# A minibinder against the BIG2 domain of ice-binding protein 1

The starting design is a 73-residue minibinder that meets its target with one strand and two helices. The target is the BIG2 domain of ice-binding protein 1 from Shewanella frigidimarina.

Target sequence: TALAITPVNPSLAKGLTKQFMATGTYSDGTSPDVTTSVTWSSANTLVATVNASGLASGVAIGSSIITASLGS

Starting design: MSSEEEEEEEAKALASLRANKEALRKLMEAAKKGKKIVPALVVPPPENSSKEVQKLLEEMQEMMEEFQKLAAS

Predicted complex (target, then binder):
Amino acid sequence: TALAITPVNPSLAKGLTKQFMATGTYSDGTSPDVTTSVTWSSANTLVATVNASGLASGVAIGSSIITASLGS
Amino acid sequence: MSSEEEEEEEAKALASLRANKEALRKLMEAAKKGKKIVPALVVPPPENSSKEVQKLLEEMQEMMEEFQKLAAS
Repeated sequence: TALAITPVNPSLAKGLTKQFMATGTYSDGTSPDVTTSVTWSSANTLVATVNASGLASGVAIGSSIITASLGS
Repeated sequence: MSSEEEEEEEAKALASLRANKEALRKLMEAAKKGKKIVPALVVPPPENSSKEVQKLLEEMQEMMEEFQKLAAS
């Protein structure tokens, strides 16, 4: 199973939002949208936050890693 | 009001990028162990970037590209 995230290198200014998308590629050949099924996290929530739906919000000037993961 | 504000902004950007580089390294190790995990890098707008910040951003973008190839395989 492969997992992809879009966008990979977005610009996000303080006070703006960006919707991320995740797709999974499964052995049966399907590539469903798994945006609401993955776990979203931000490495630095003082710079950018992300909610469970993949919507990121810019908090301060800087950069942060946003991750999507499948499986706990 | 130019150089002092630029230095402060650059310092914040550098600190964020260094923290993000470490976080990305940990994520790559987890992915090598089979976790289904993929990152994206949120960056500041380019017009606010110094040469040093741009160099670090390029390094991280190269790491992100390599990560995406690993995740796609």

The binder's strand lies between two target segments, making backbone hydrogen bonds with target Ser64, Ile66, Ala68 and Leu70 on one side and target Val8, Pro10 and Leu12 on the other. Binder Val38, Ala40 and Val42 rest against hydrophobic side chains, while the helices contribute Asn20 and Gln68.

Nothing here is measured in a lab: structures and outcomes are all computer predictions. Each variant is built on, and compared with, the current lead, initially the starting design. Residues belong to the binder unless marked as the target's.

## The strand and the first helix

Ser16His with Pro44Tyr ranks far lower than the starting design. Ser16 originally grazes target Gly62 and Ser63, and Pro44 rests on that same glycine. The variant has no reliable predicted pose, so crowding by the two larger rings is only a possible explanation.

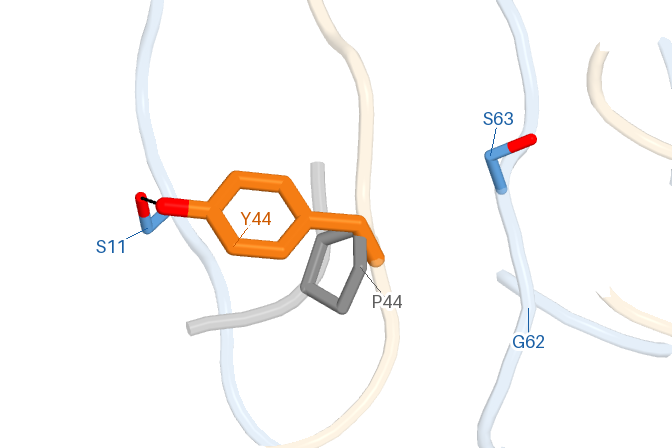
Pro44Tyr near target Ser11, Gly62 and Ser63, with the old side chain in gray, the new one in orange and target residues in blue. Here and below, any dashes link polar atoms that lie close in one sampled model; some don't hold up in repeat predictions, and the text doesn't count them.

With Val42His and Ala71Val, predicted binding is much weaker. Val42 normally sits among target Leu12, Phe20 and Ile66, whereas Ala71 hardly reaches the target. The variant cannot be placed confidently. A polar ring probably suits that hydrophobic cluster poorly, although neither change is tested alone.

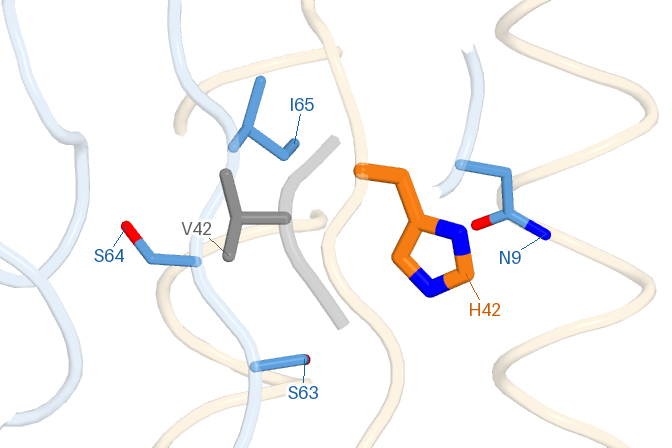
Val42His, with the old binder laid onto the new pose, near target Asn9, Ser63, Ser64 and Ile65.

Asn20Asp with Pro44Ile outperforms the start in silico and becomes the current lead. Asp20 keeps a hydrogen bond to target Ser63, and its backbone partner shifts from target Ser63 to Ser64. Ile44 reaches target Leu12, Val47, Gly58, Ala60 and Ile61, and forms a backbone hydrogen bond with target Gly62. Unlike proline, isoleucine has a backbone NH to donate, so it plausibly extends the strand pairing while covering a hydrophobic patch.

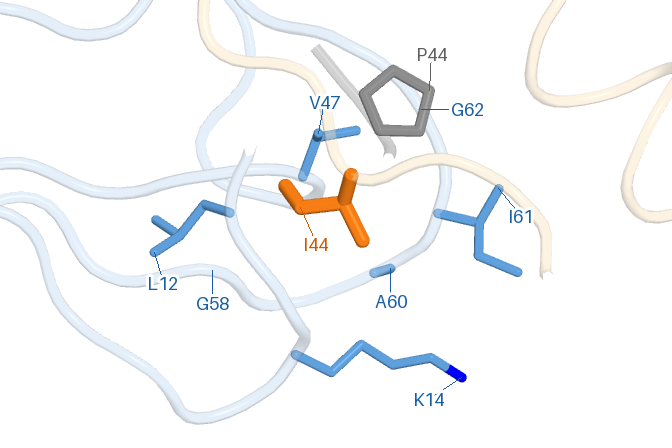
Pro44Ile among target Leu12, Lys14, Val47, Gly58, Ala60, Ile61 and Gly62.

Asp20Gln with Pro45Tyr underperforms heavily in silico. In the current lead, Asp20 hydrogen-bonds to target Ser63 and Ser64, and Pro45 only brushes target Leu12 and Ile61. No dependable pose emerges. Glutamine may be too long for those bonds, or the loop may need proline's stiffness.

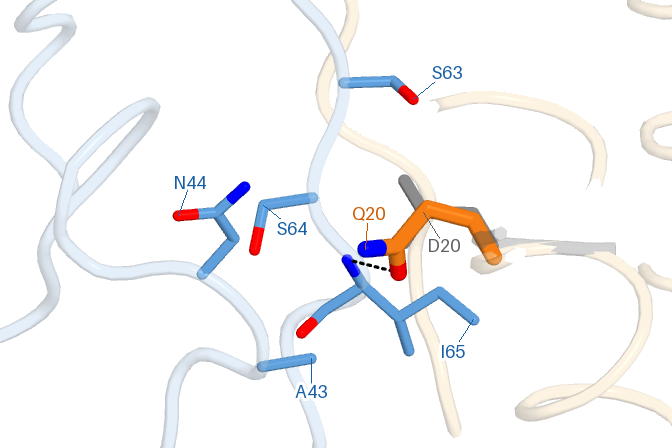
Asp20Gln near target Ala43, Asn44, Ser63, Ser64 and Ile65.

## The strand's ends, the loop and the helices

Pro46Ile with Gln68Trp ranks much lower. Position 46 still lies against target Ile61, and position 68 against target Val8, so the local contacts do not explain the drop. Elsewhere, Glu9, Ser16 and Leu17 lose their packing along target Ile61 to Ser63, suggesting that the first helix is less well seated.

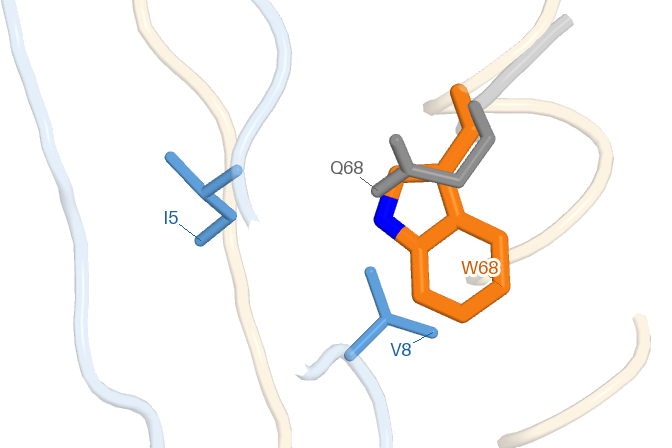
Gln68Trp beside target Ile5 and Val8.

Pro39Ser and Gln68His give stronger predicted binding, and both are carried forward. Where Pro39 has only glancing contact, Ser39 hydrogen-bonds to target Thr67. His68 rests on target Val8 just as glutamine does. The new bond and the removal of a proline from the strand are plausible reasons, but histidine's share is unknown.

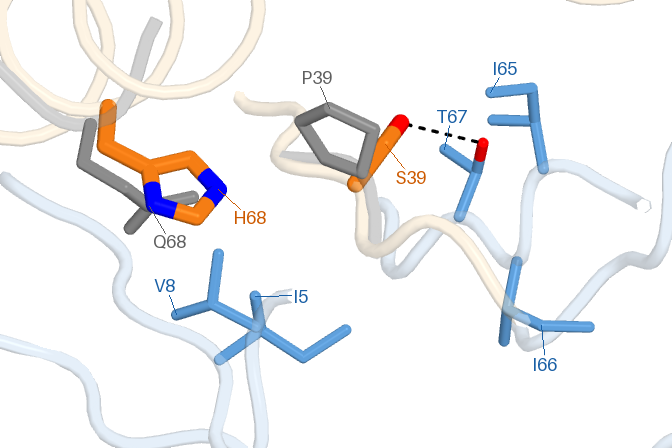
Pro39Ser and Gln68His with target Ile5, Val8, Ile65, Ile66 and Thr67.

Glu10Asn with Ile37Leu ranks higher and takes over as the current lead. Position 10 has no lasting contact with the target before or after. Leu37 stays against target Ser69 but lacks isoleucine's contact with target Thr67. These contacts do not account for the gain.

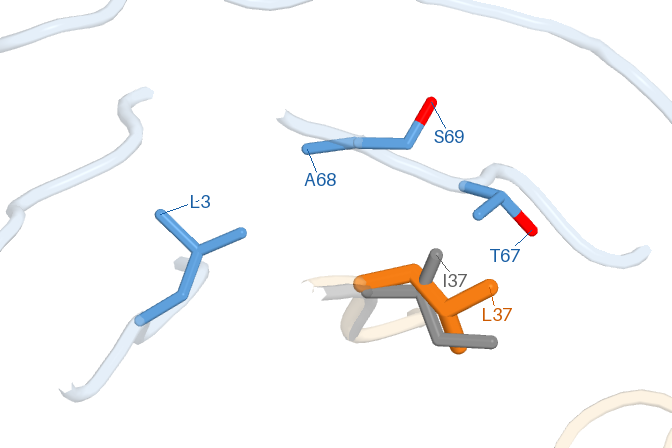
Ile37Leu near target Leu3, Thr67, Ala68 and Ser69.

For Ser39Ala with Ile44Val, predicted binding is weaker. Alanine has no hydroxyl, so the bond to target Thr67 disappears. Val44 keeps the backbone bond to target Gly62 and meets target Lys14, but no longer covers target Leu12 or Gly58. Each change trims a side chain that touches the target, and either could explain the loss.

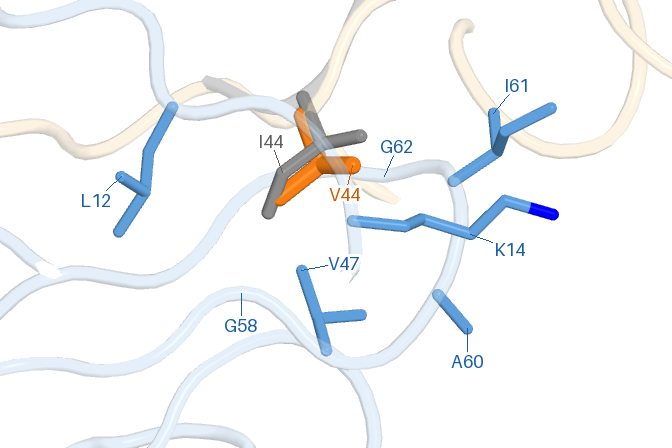
Ile44Val among target Leu12, Lys14, Val47, Gly58, Ala60, Ile61 and Gly62.

Pro46Val with Glu58Ala ranks about level with the current lead and is not kept. Proline and valine alike only skim target Ile61, and position 58 makes no steady contact in either form. Both changes appear to be tolerated at the margin of the interface.

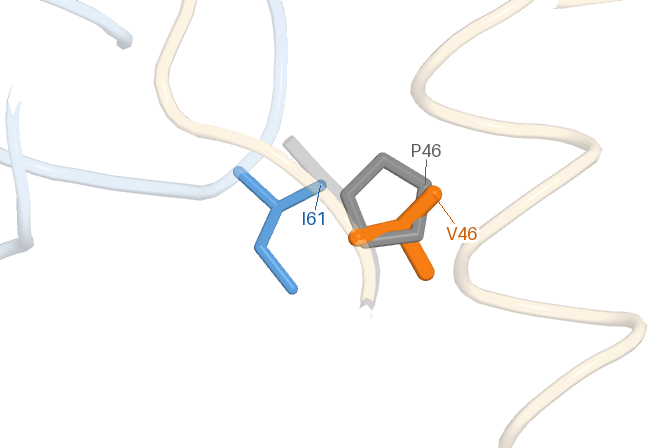
Pro46Val beside target Ile61.

## The middle of the strand and the flanking helices

The variant carrying Glu9His and Leu41Val underperforms by a wide margin in silico. His9 retains the contact with target Ile61. Val41 loses leucine's backbone bond to target Val8, and neighbouring Ala40 loses its packing against target Ile5 and Phe20. Valine generally suits strands, but the middle of this one seems to sit less closely in the variant.

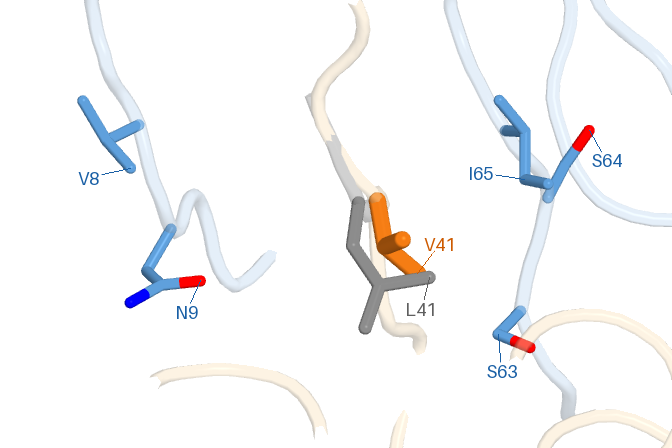
Leu41Val near target Val8, Asn9, Ser63, Ser64 and Ile65.

Leu41Ser with Ala71Glu makes predicted binding far weaker. Ser41 preserves the backbone bond to target Val8. However, the backbone bond that Ala71 makes with target Leu3 in the current lead is lost, as are the bonds from Ser16 to target Ser63. The cause may be the loss of leucine's bulk, the larger charged residue at 71, or both.

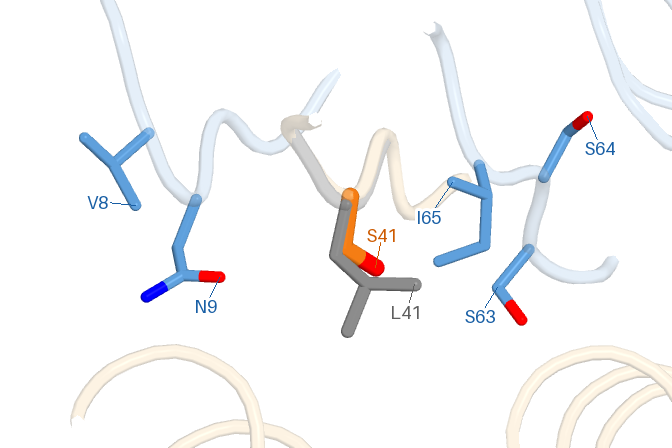
Leu41Ser near target Val8, Asn9, Ser63, Ser64 and Ile65.

Ala23Lys with His68Gln outperforms the current lead in silico, and both changes stay. Ala23 has no steady target contact, while the longer lysine hydrogen-bonds to the backbone of target Ala43. Position 68 returns to its original glutamine, still against target Val8. Lysine's reach may help, though Val43, Pro46 and Gln61 also gain contacts.

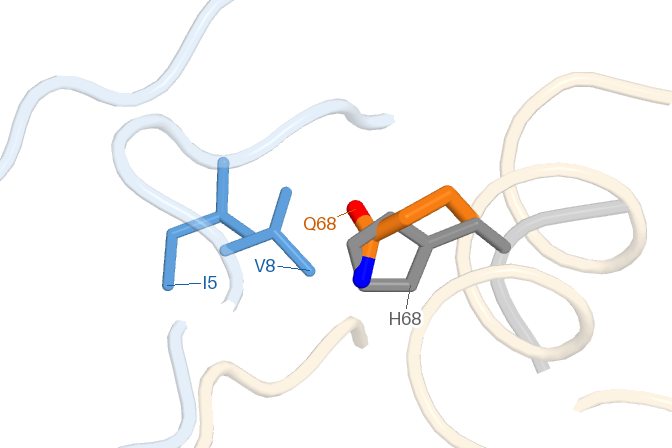
His68Gln beside target Ile5 and Val8.

Ala40Val with Ala71Leu ranks far lower. Val40 keeps its contacts with target Ile5, Phe20 and Ile66 but loses target Val8, as does the backbone of Leu41. Leu71 gives up the backbone bond to target Leu3. Extra hydrophobic bulk may keep the backbones from approaching closely at either site.

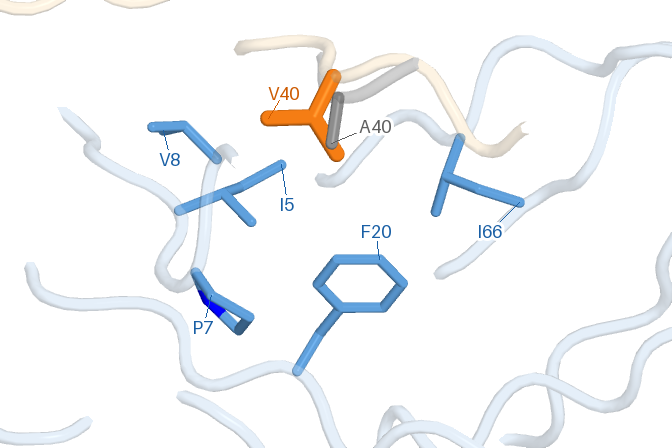
Ala40Val among target Ile5, Pro7, Val8, Phe20 and Ile66.

## The strand near target Leu12 and Ser69

Val43Lys and Ile44Glu together weaken predicted binding sharply. In the current lead, Val43 pairs with the backbone of target Pro10 and Leu12, and Ile44 covers the patch around target Val47. The variant has no trustworthy pose. Burying glutamate's charge on that nonpolar surface is probably costly, and lysine may add to the problem.

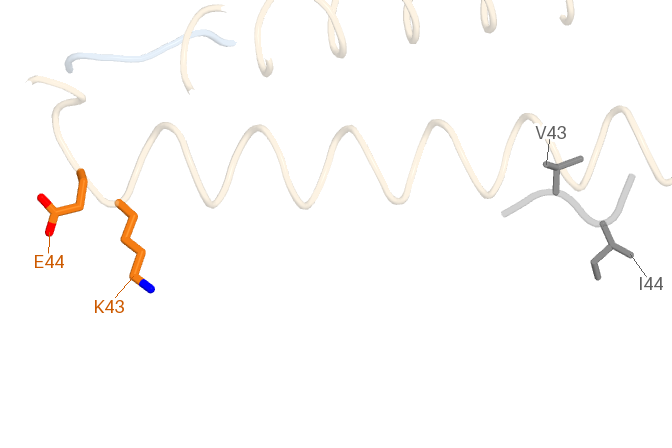
Ile44Glu and Val43Lys, with the old binder laid onto the new pose and no target residue close enough to draw.

Ala13Val with Val42Arg underperforms severely in silico. Ala13 normally just brushes target Ile61 and Gly62, while Val42 nestles against target Leu12, Phe20 and Ile66. The new contacts are too uncertain to read. As with the histidine variant, the result fits a site at 42 that prefers a compact, nonpolar side chain.

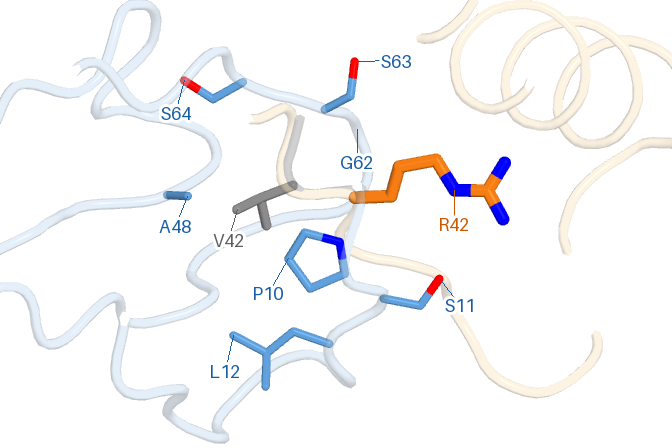
Val42Arg near target Pro10, Ser11, Leu12, Ala48, Gly62, Ser63 and Ser64.

With Ile44Pro and Gln61Glu, the design ranks much lower. Ile44 in the current lead pairs with target Gly62, and Gln61 hydrogen-bonds to target Asn9. The variant cannot be positioned reliably. Restoring proline removes the backbone NH and much of the hydrophobic reach at 44, making it the likelier cause.

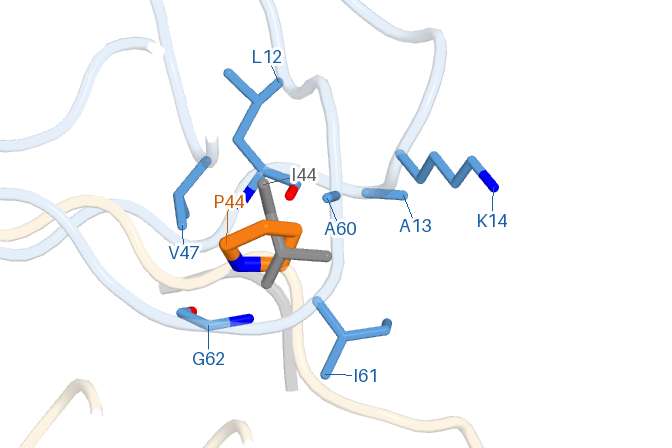
Ile44Pro near target Leu12, Ala13, Lys14, Val47, Ala60, Ile61 and Gly62.

Leu37Ile with Gln61Glu leaves predicted binding essentially unchanged, so the current lead stands. Ile37 regains target Thr67, while Glu61 still touches target Asn9 without the hydrogen bond. Unless the effects cancel, both changes are tolerated, which further implicates Pro44 in the previous variant.

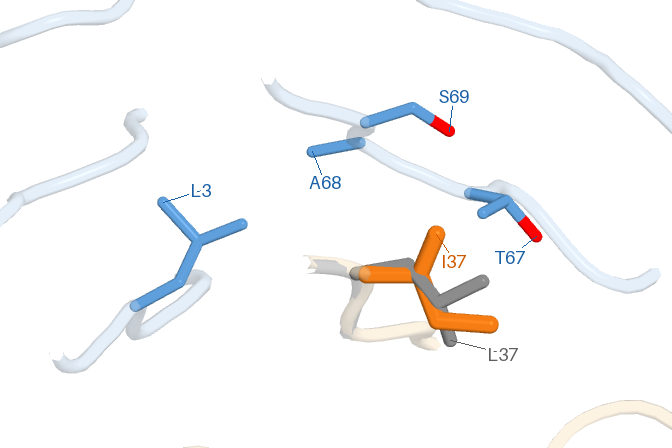
Leu37Ile near target Leu3, Thr67, Ala68 and Ser69.

## The whole interface

The best design carries Glu10Asn, Asn20Asp, Ala23Lys, Ile37Leu, Pro39Ser and Pro44Ile. It ranks far higher than the start, and its interface is predicted with confidence.

Final design: MSSEEEEEENAKALASLRADKEKLRKLMEAAKKGKKLVSALVVIPPENSSKEVQKLLEEMQEMMEEFQKLAAS

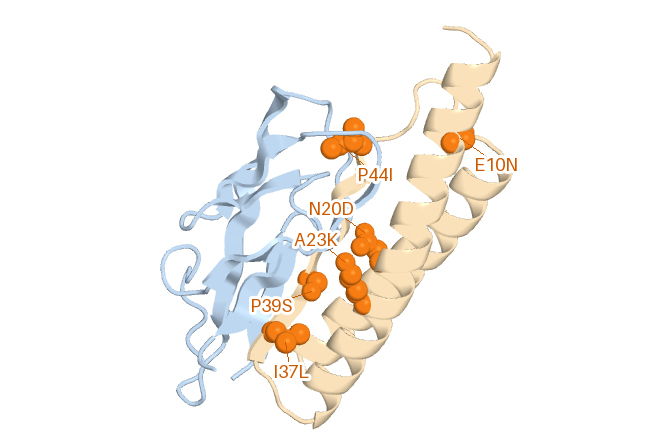
The final complex, with the target in pale blue, the binder in pale orange and side chains that differ from the start as orange spheres.

The predictions favor a binder strand that pairs with the target's backbone from position 36 through 44. Its hydrophobic side chains alternate: valine at 38, a small alanine at 40, valine at 42 and isoleucine at 44. Between them, the preferred designs have serine at 39 to reach target Thr67, leucine at 41 and valine at 43.

On the first helix, they favor polar groups, with Ser16 and Asp20 at target Ser63 and Lys23 reaching target Ala43. The second helix covers target Val8 and Asn9 and keeps a small alanine at 71 beside target Leu3. Position 37 appears to accept leucine or isoleucine.

The predictions argue against proline or charge at 44, large polar residues at 42, smaller residues at 41, and added bulk at 40 or 71. Because every variant carries two changes, each of these single-position preferences remains an inference.